Editing a minibinder against the amidohydrolase PncC

The surface this binder covers is an exposed strand with helices on either side. It belongs to PncC, a nicotinamide-nucleotide amidohydrolase from Coriobacteriaceae. All structures and outcomes here are computer predictions, with nothing measured at the bench.

The target sequence is: MTSQCSADDLAAELVHRASQAGLTVATAESCTAGMVASTIADIPGSSAVLRGGAVTYCDEIKHRVLGVASETLVEHTAVSHETAGEMAAGARRLFESDLAVSLTGYAGPGGGTPEDPAGTVYIGLASAGGVQTLRCTFPGERNVVRRAAAARALELLLELL

The 63-residue starting binder is: MVKLKSAVLKKEGDQYVIVAIDENGEERVFFLSIPAEEIERMPYAELKKMFPNVEIPDEIINQ

The binder's third strand lies along the target's, with binder E27, V29 and F31 pairing backbone to backbone with target R135, T133 and V131. Target H81 and E82 flank this strand on one side, R152 and E159 on the other. Each step edits the binder and is compared with the running best, initially the starting design.

Problem: Is a variant with R to K at position 28 and F to K at position 30 worth synthesizing for tighter binding?

Solution: No, it is predicted to bind far worse. Binder R28 hydrogen-bonds to target Q132, rests against L134 and forms a salt bridge with E159, while binder F30 leans on target Q132. Lysine keeps arginine's charge but lacks its flat, hydrogen-bonding tip, and it cannot mimic a ring. The variant has no reliable placement, so its contacts are unknown.

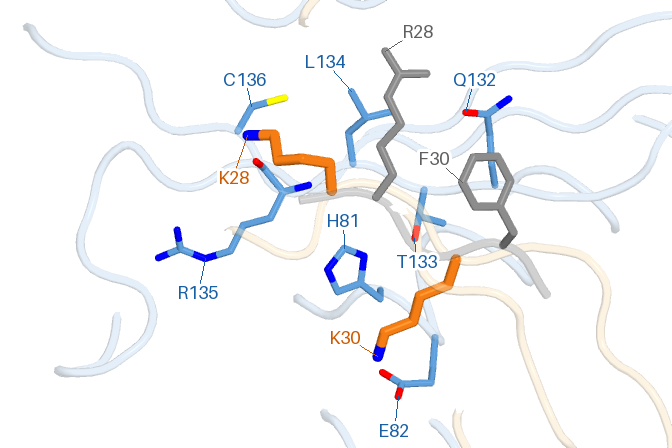
R to K at 28 and F to K at 30, overlaid on the earlier pose near target Q132 and L134, with old side chains gray, new ones orange and target residues blue. These views use one predicted model apiece and draw its polar contacts as dashes; only those that persist from model to model count as bonds in the text.

Problem: Would the binder do better or worse after E to H at position 27 and R to V at position 28?

Solution: Far worse, the prediction says. Binder E27 touches and hydrogen-bonds to target H81, and valine at 28 can offer none of arginine's polar bonds. Disturbing both may unseat the strand, but the docking is too uncertain to tell.

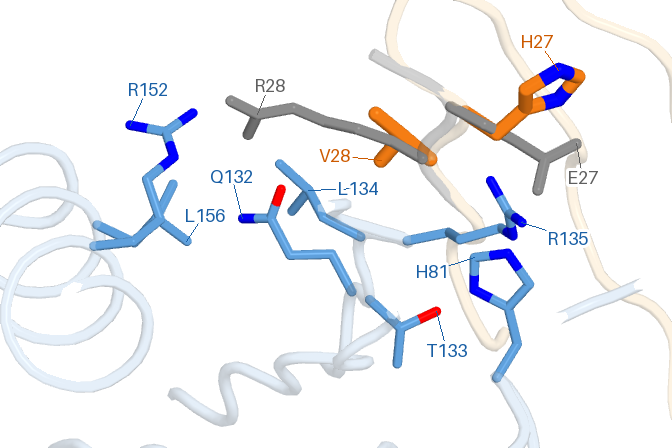
E to H at 27 and R to V at 28, near target H81, L134 and R152.

Problem: Suppose we introduce R to Y at position 28 and F to G at position 31. What happens to binding?

Solution: It is expected to weaken sharply. Binder F31 nestles among target H81, E82, V131 and T133. Glycine removes that ring, and tyrosine at 28 has no positive charge for target E159. No trustworthy complex emerges to show which matters more.

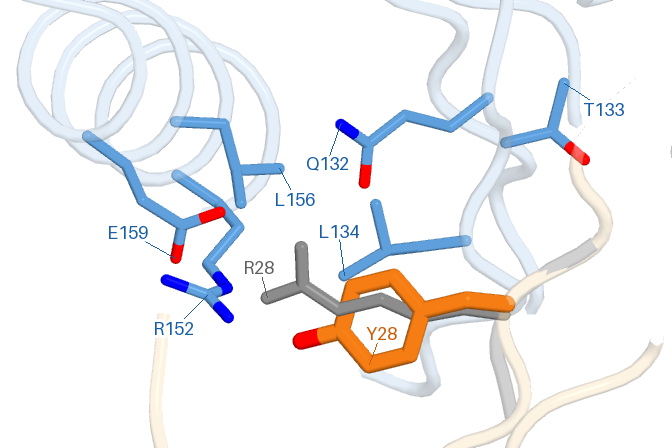
R to Y at 28, overlaid on the earlier pose near target Q132, L134 and E159.

Problem: Is F to W at position 30 with F to L at position 31 worth making?

Solution: No, predicted binding is much poorer. Binder W30 still lies against target Q132. Binder L31 keeps its backbone bond and packing with target V131 but loses H81, E82 and T133, suggesting that leucine covers this patch less well than a ring.

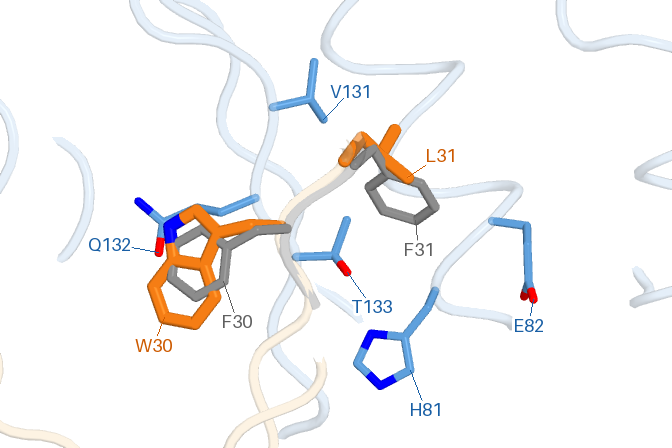
F to W at 30 and F to L at 31, near target H81, V131 and Q132.

Problem: Is binding better or worse after E to A at position 26 and F to T at position 30?

Solution: Worse, as modelled. Binder position 26 trades a salt bridge with target R152 for a nonpolar touch on L134. Binder T30 hydrogen-bonds to target Q132 where the ring used to pack. The new contacts apparently do not repay the old.

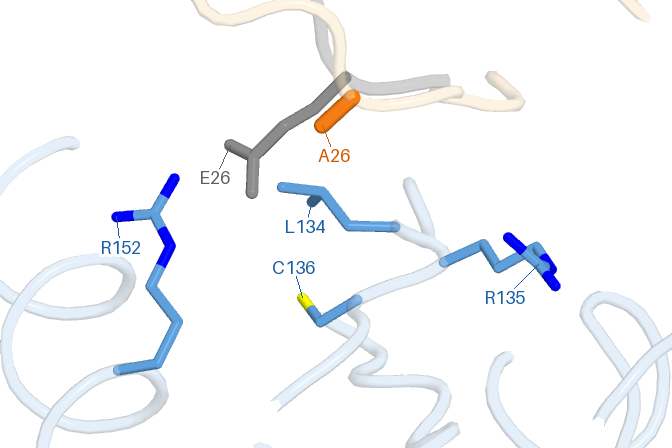
E to A at 26, near target L134 and R152.

Problem: Suppose the edits are E to I at position 27 and F to I at position 31. How does binding respond?

Solution: Predicted binding falls steeply. Binder I27 only grazes the target strand, losing both its hold on target H81 and its backbone pairing with R135. Binder I31 retains only target V131. The paired stretch seems to loosen at both ends.

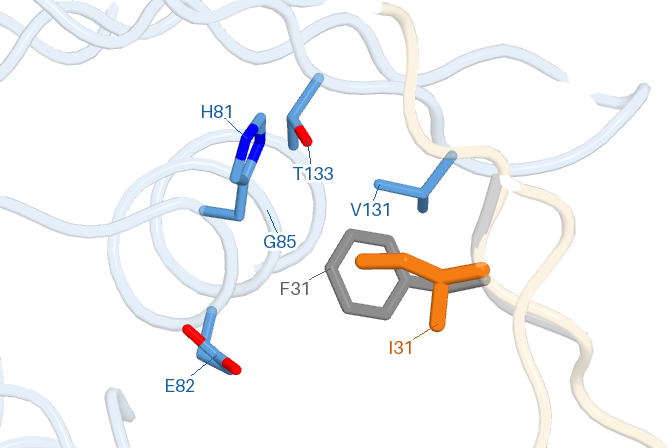
F to I at 31, near target H81, V131 and T133.

Problem: Is a variant with F to Y at position 31 and M to D at position 42 worth synthesizing?

Solution: Yes, it is predicted to bind better, and both edits enter the running best. Binder Y31 keeps a ring against target V131 and T133, though it gives up H81 and E82. Position 42, in a loop, has no lasting target contact before or after. Elsewhere, binder M50 settles on target G129, and binder F51 on target G130 and V131. That wider coverage may explain the gain, but neither edit can claim it alone.

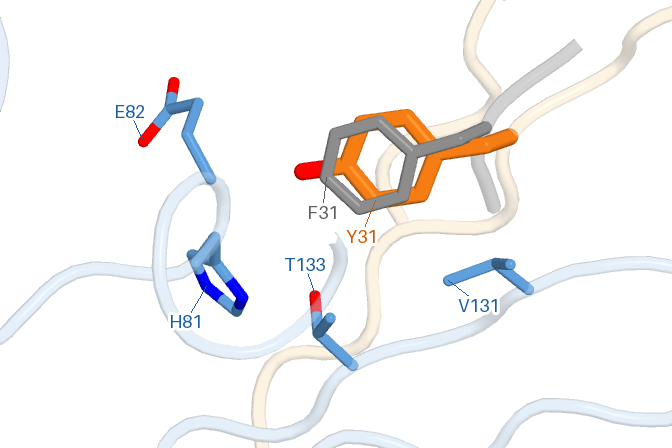
F to Y at 31, near target H81, E82, V131 and T133.

Problem: Would the binder hold the target more or less tightly after V to L at position 17 and P to S at position 52?

Solution: Neither, binding is computed to be similar, so the running best stays. Positions 17 and 52 hold no steady target contact, before or after. Binder N53 swaps a hydrogen bond to the backbone of target E159 for another bond and packing with that same residue, apparently an even trade.

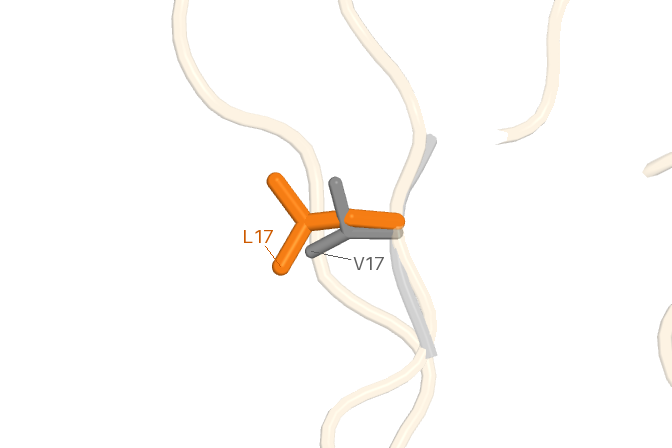
V to L at 17, with no target residue close enough to draw.

Problem: Suppose V to T at position 8 accompanies P to S at position 52. What happens?

Solution: Little change is predicted, and neither edit is kept. Position 8, in the binder's first strand, stays off the interface, as does 52. Binder N53 picks up packing on target L160 without evident benefit.

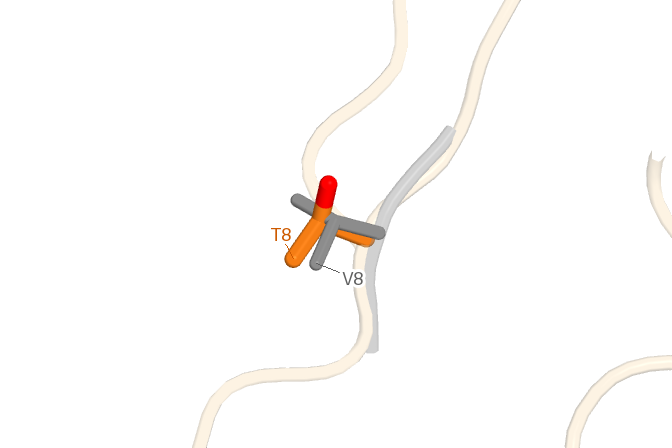
V to T at 8, with no target residue nearby to draw.

Problem: Is F to Y at position 30 with F to M at position 51 worth making?

Solution: No, binding is expected to be worse. Binder Y30 still rests on target Q132. Binder M51 leaves target G130 and V131 for Q132, although binder M50 now reaches target G130. A flat ring may suit this patch better, since glycine leaves the backbone exposed.

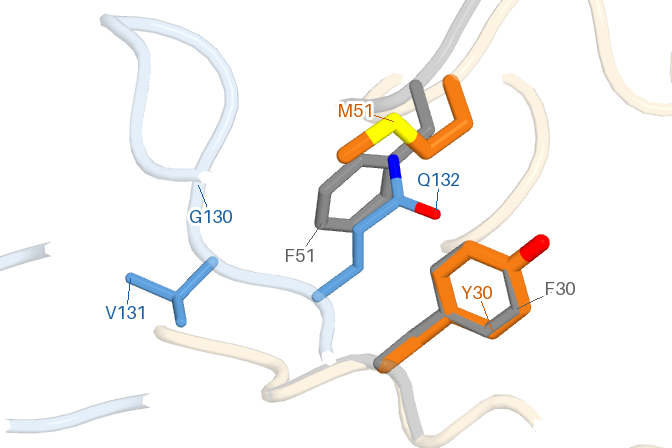
F to Y at 30 and F to M at 51, near target G130, V131 and Q132.

Problem: Does the binder fare better or worse with E to R at position 26 and R to K at position 28?

Solution: Much worse, by prediction. Binder R26 touches target L134 but puts a positive charge beside R152, where there was a salt bridge. Binder K28 keeps target L134 yet loses its bonds to Q132 and E159. Positive charge alone does not appear to reproduce arginine's role.

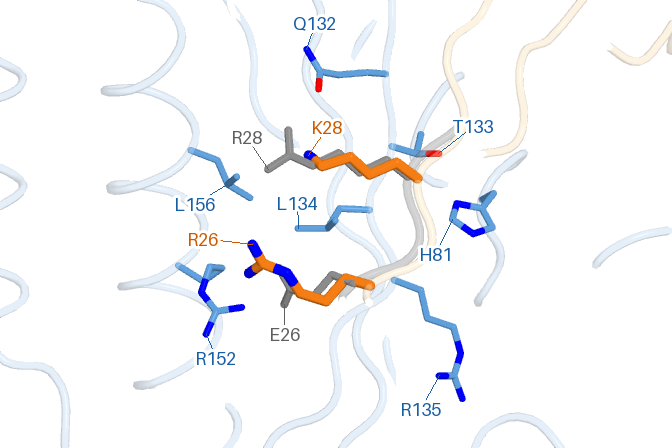
E to R at 26 and R to K at 28, near target Q132, L134 and R152.

Problem: Suppose we combine V to T at position 8 with I to S at position 34. What happens to binding?

Solution: It is predicted to improve, and both edits join the running best. Neither position steadily touches the target, and binder Y31 even loses its packing on target T133, so the contacts do not explain the gain. Binder T8 appeared earlier in a neutral pair, which hints at a role for the loop residue S34 without isolating it.

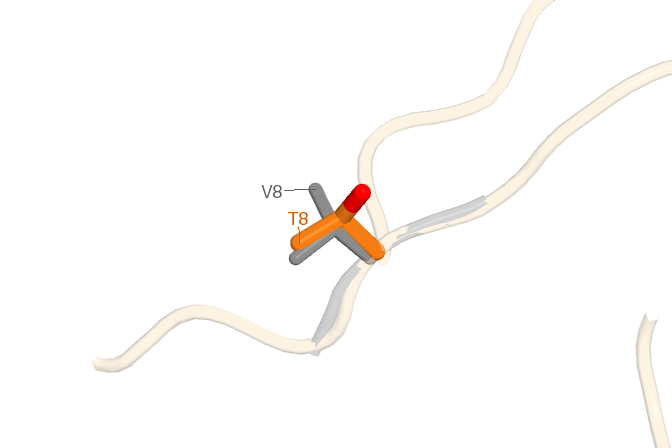
V to T at 8, with no target residue within drawing range.

Problem: Is a variant with D to Q at position 22 and V to A at position 29 worth synthesizing?

Solution: No, its modelled binding is weaker. Binder D22 brushes target L134 and R152, whereas Q22 brushes only L134. Binder A29 still pairs with target T133 and touches H81, while binder E27 and F51 add packing on target H81 and Q132 respectively. Less bulk at 29 or the lost charge near target R152 could be responsible.

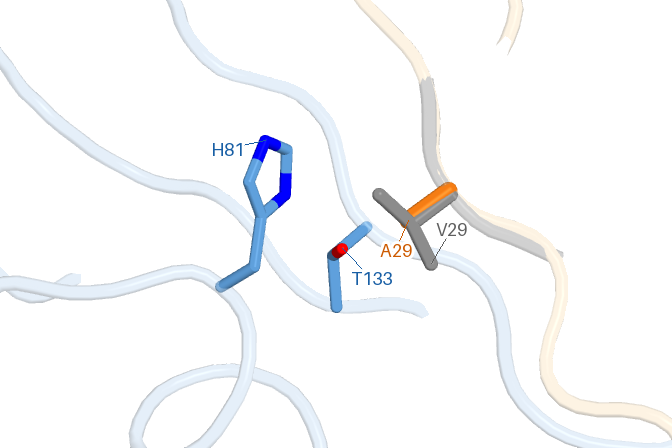
V to A at 29, near target H81 and T133.

Problem: Would binding be better or worse after E to D at position 12 and E to Y at position 27?

Solution: Worse, the prediction suggests. Binder D12 remains an acid close to the acidic target E82. Binder Y27 preserves backbone pairing with target R135 but merely leans on H81, where glutamate made a hydrogen bond. That lost bond is a plausible cost, even with binder E26 now touching target L134.

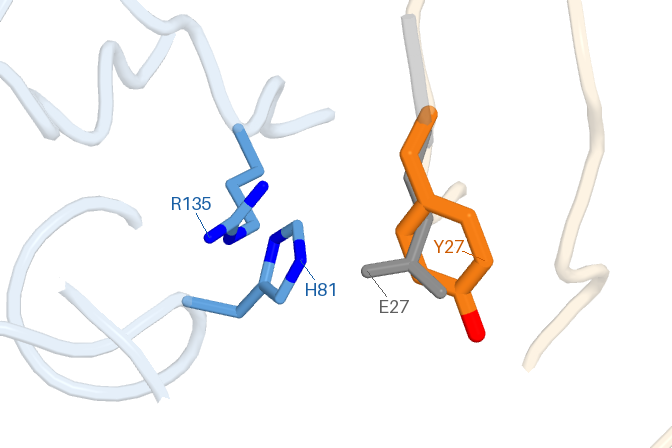
E to Y at 27, near target H81 and R135.

Problem: Suppose we make R to T at position 28 and Y to D at position 31. What follows?

Solution: A large drop in predicted binding. Binder T28 hydrogen-bonds to target Q132 and the T133 backbone but loses L134 and E159. Binder D31 keeps only its backbone bond to target V131, and binder V2 leaves target E159. New bonds from binder S33 to the backbone of target A128 and G129 do not seem to compensate.

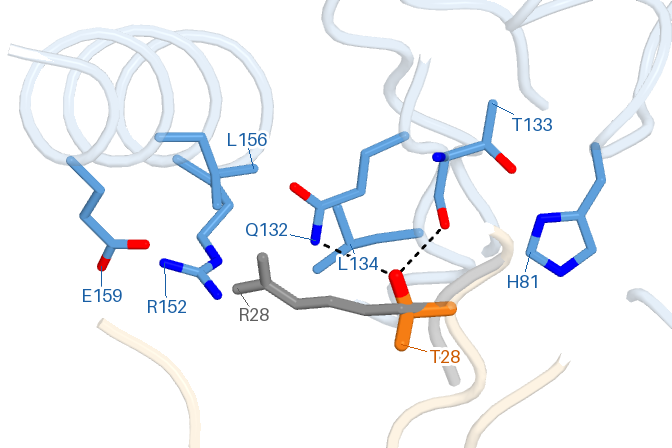
R to T at 28, near target Q132, T133, L134 and E159.

Problem: Is D to F at position 22 with Y to I at position 31 worth making?

Solution: No, it is computed to bind far worse. Binder F22 loses aspartate's faint target contacts, and binder I31 pairs with target V131 without packing on it. The whole binder shifts, gaining contacts around target G129, G130 and L134 but breaking the bond from binder E27 to target H81 and the packing of binder V2 on target E159. The ring at 31 may help seat the strand.

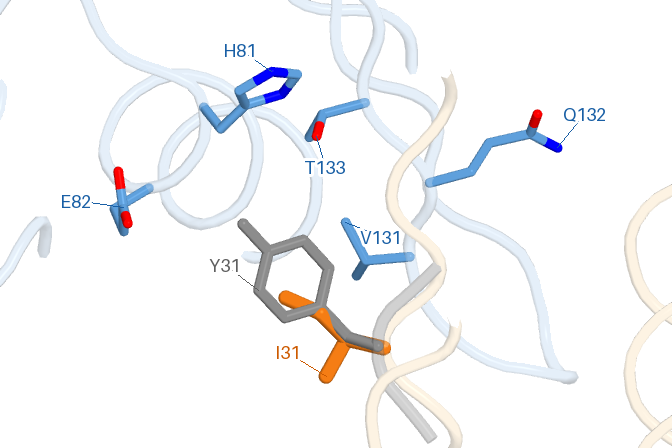
Y to I at 31, near target H81, V131 and T133.

Problem: Is binding better or worse after E to W at position 26 and R to N at position 28?

Solution: Far worse, according to the prediction. Binder W26 lies on target R135 and C136, and binder N28 retains target Q132 and L134. However, the salt bridges to target R152 and E159 are gone, as is binder V2's contact with the latter. Added bulk seems a poor substitute for matched charges.

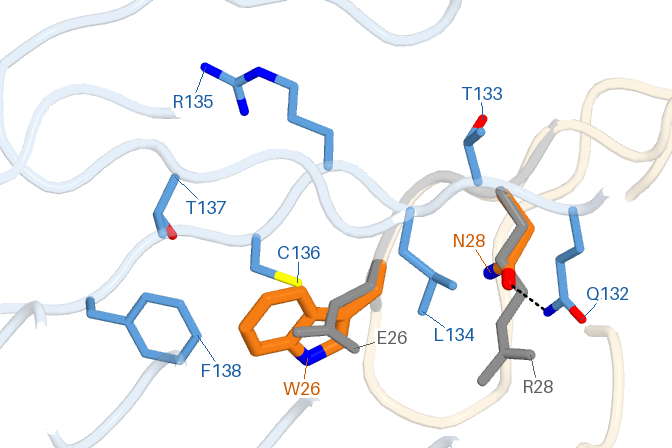
E to W at 26 and R to N at 28, near target Q132, L134, R135 and C136.

Problem: Suppose the edits are V to Y at position 29 and F to G at position 51. What happens to binding?

Solution: It is expected to weaken. Binder Y29 keeps valine's contacts with target H81 and T133, but binder G51 has no side chain to cover target G130 and V131. Binder M50 reaches target G130 and binder E27 packs on target H81, while binder V2 slips off target E159. The missing ring is a likely contributor, though the tyrosine may also cost something.

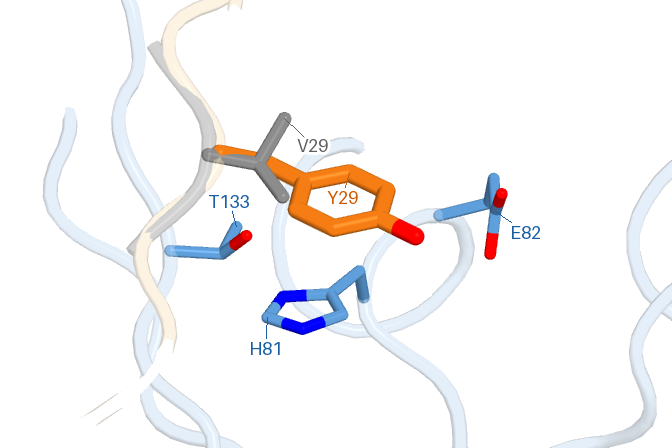
V to Y at 29, near target H81, E82 and T133.

The overall best comes from step 12 and is predicted to bind far better than the start. It carries V to T at position 8, F to Y at position 31, I to S at position 34 and M to D at position 42, and its modelled interface is a confident one.

Its sequence is: MVKLKSATLKKEGDQYVIVAIDENGEERVFYLSSPAEEIERDPYAELKKMFPNVEIPDEIINQ

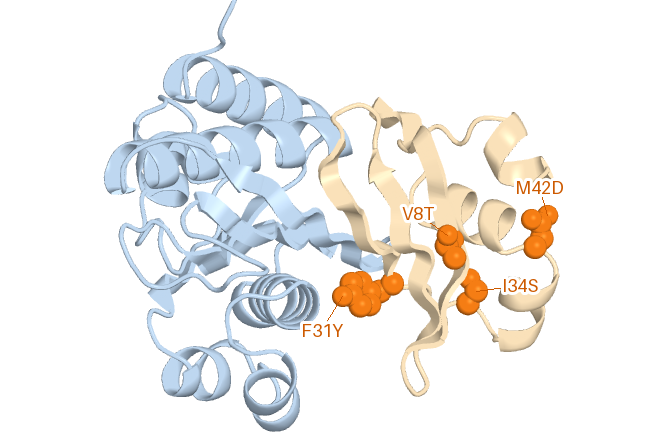
The final complex, with the target pale blue, the binder pale orange and side chains that differ from the start as orange spheres.

What does this target want? Every step paired its edits, so these preferences are inferences. The predictions favor a binder strand paired with target V131, T133 and R135 through binder positions 31, 29 and 27. Along it, they favor an acid at 26 for target R152, a glutamate at 27 for target H81, and an arginine at 28 spanning target Q132, L134 and E159. Every variant replacing that arginine, even with lysine, is predicted to bind far worse.

For packing, they favor valine at 29 against target H81, phenylalanine at 30 against target Q132, and a ring at 31, tyrosine in the best design, against target V131. Binder M50 and F51 extend the cover over target G129 to V131, while binder V2 and N53 hold the area around target E159. The predictions argue against a positive charge at 26, small or aliphatic replacements for the rings at 31 and 51, and trading salt bridges for bulk. Positions off the interface are also worth exploring, since both predicted gains include edits there.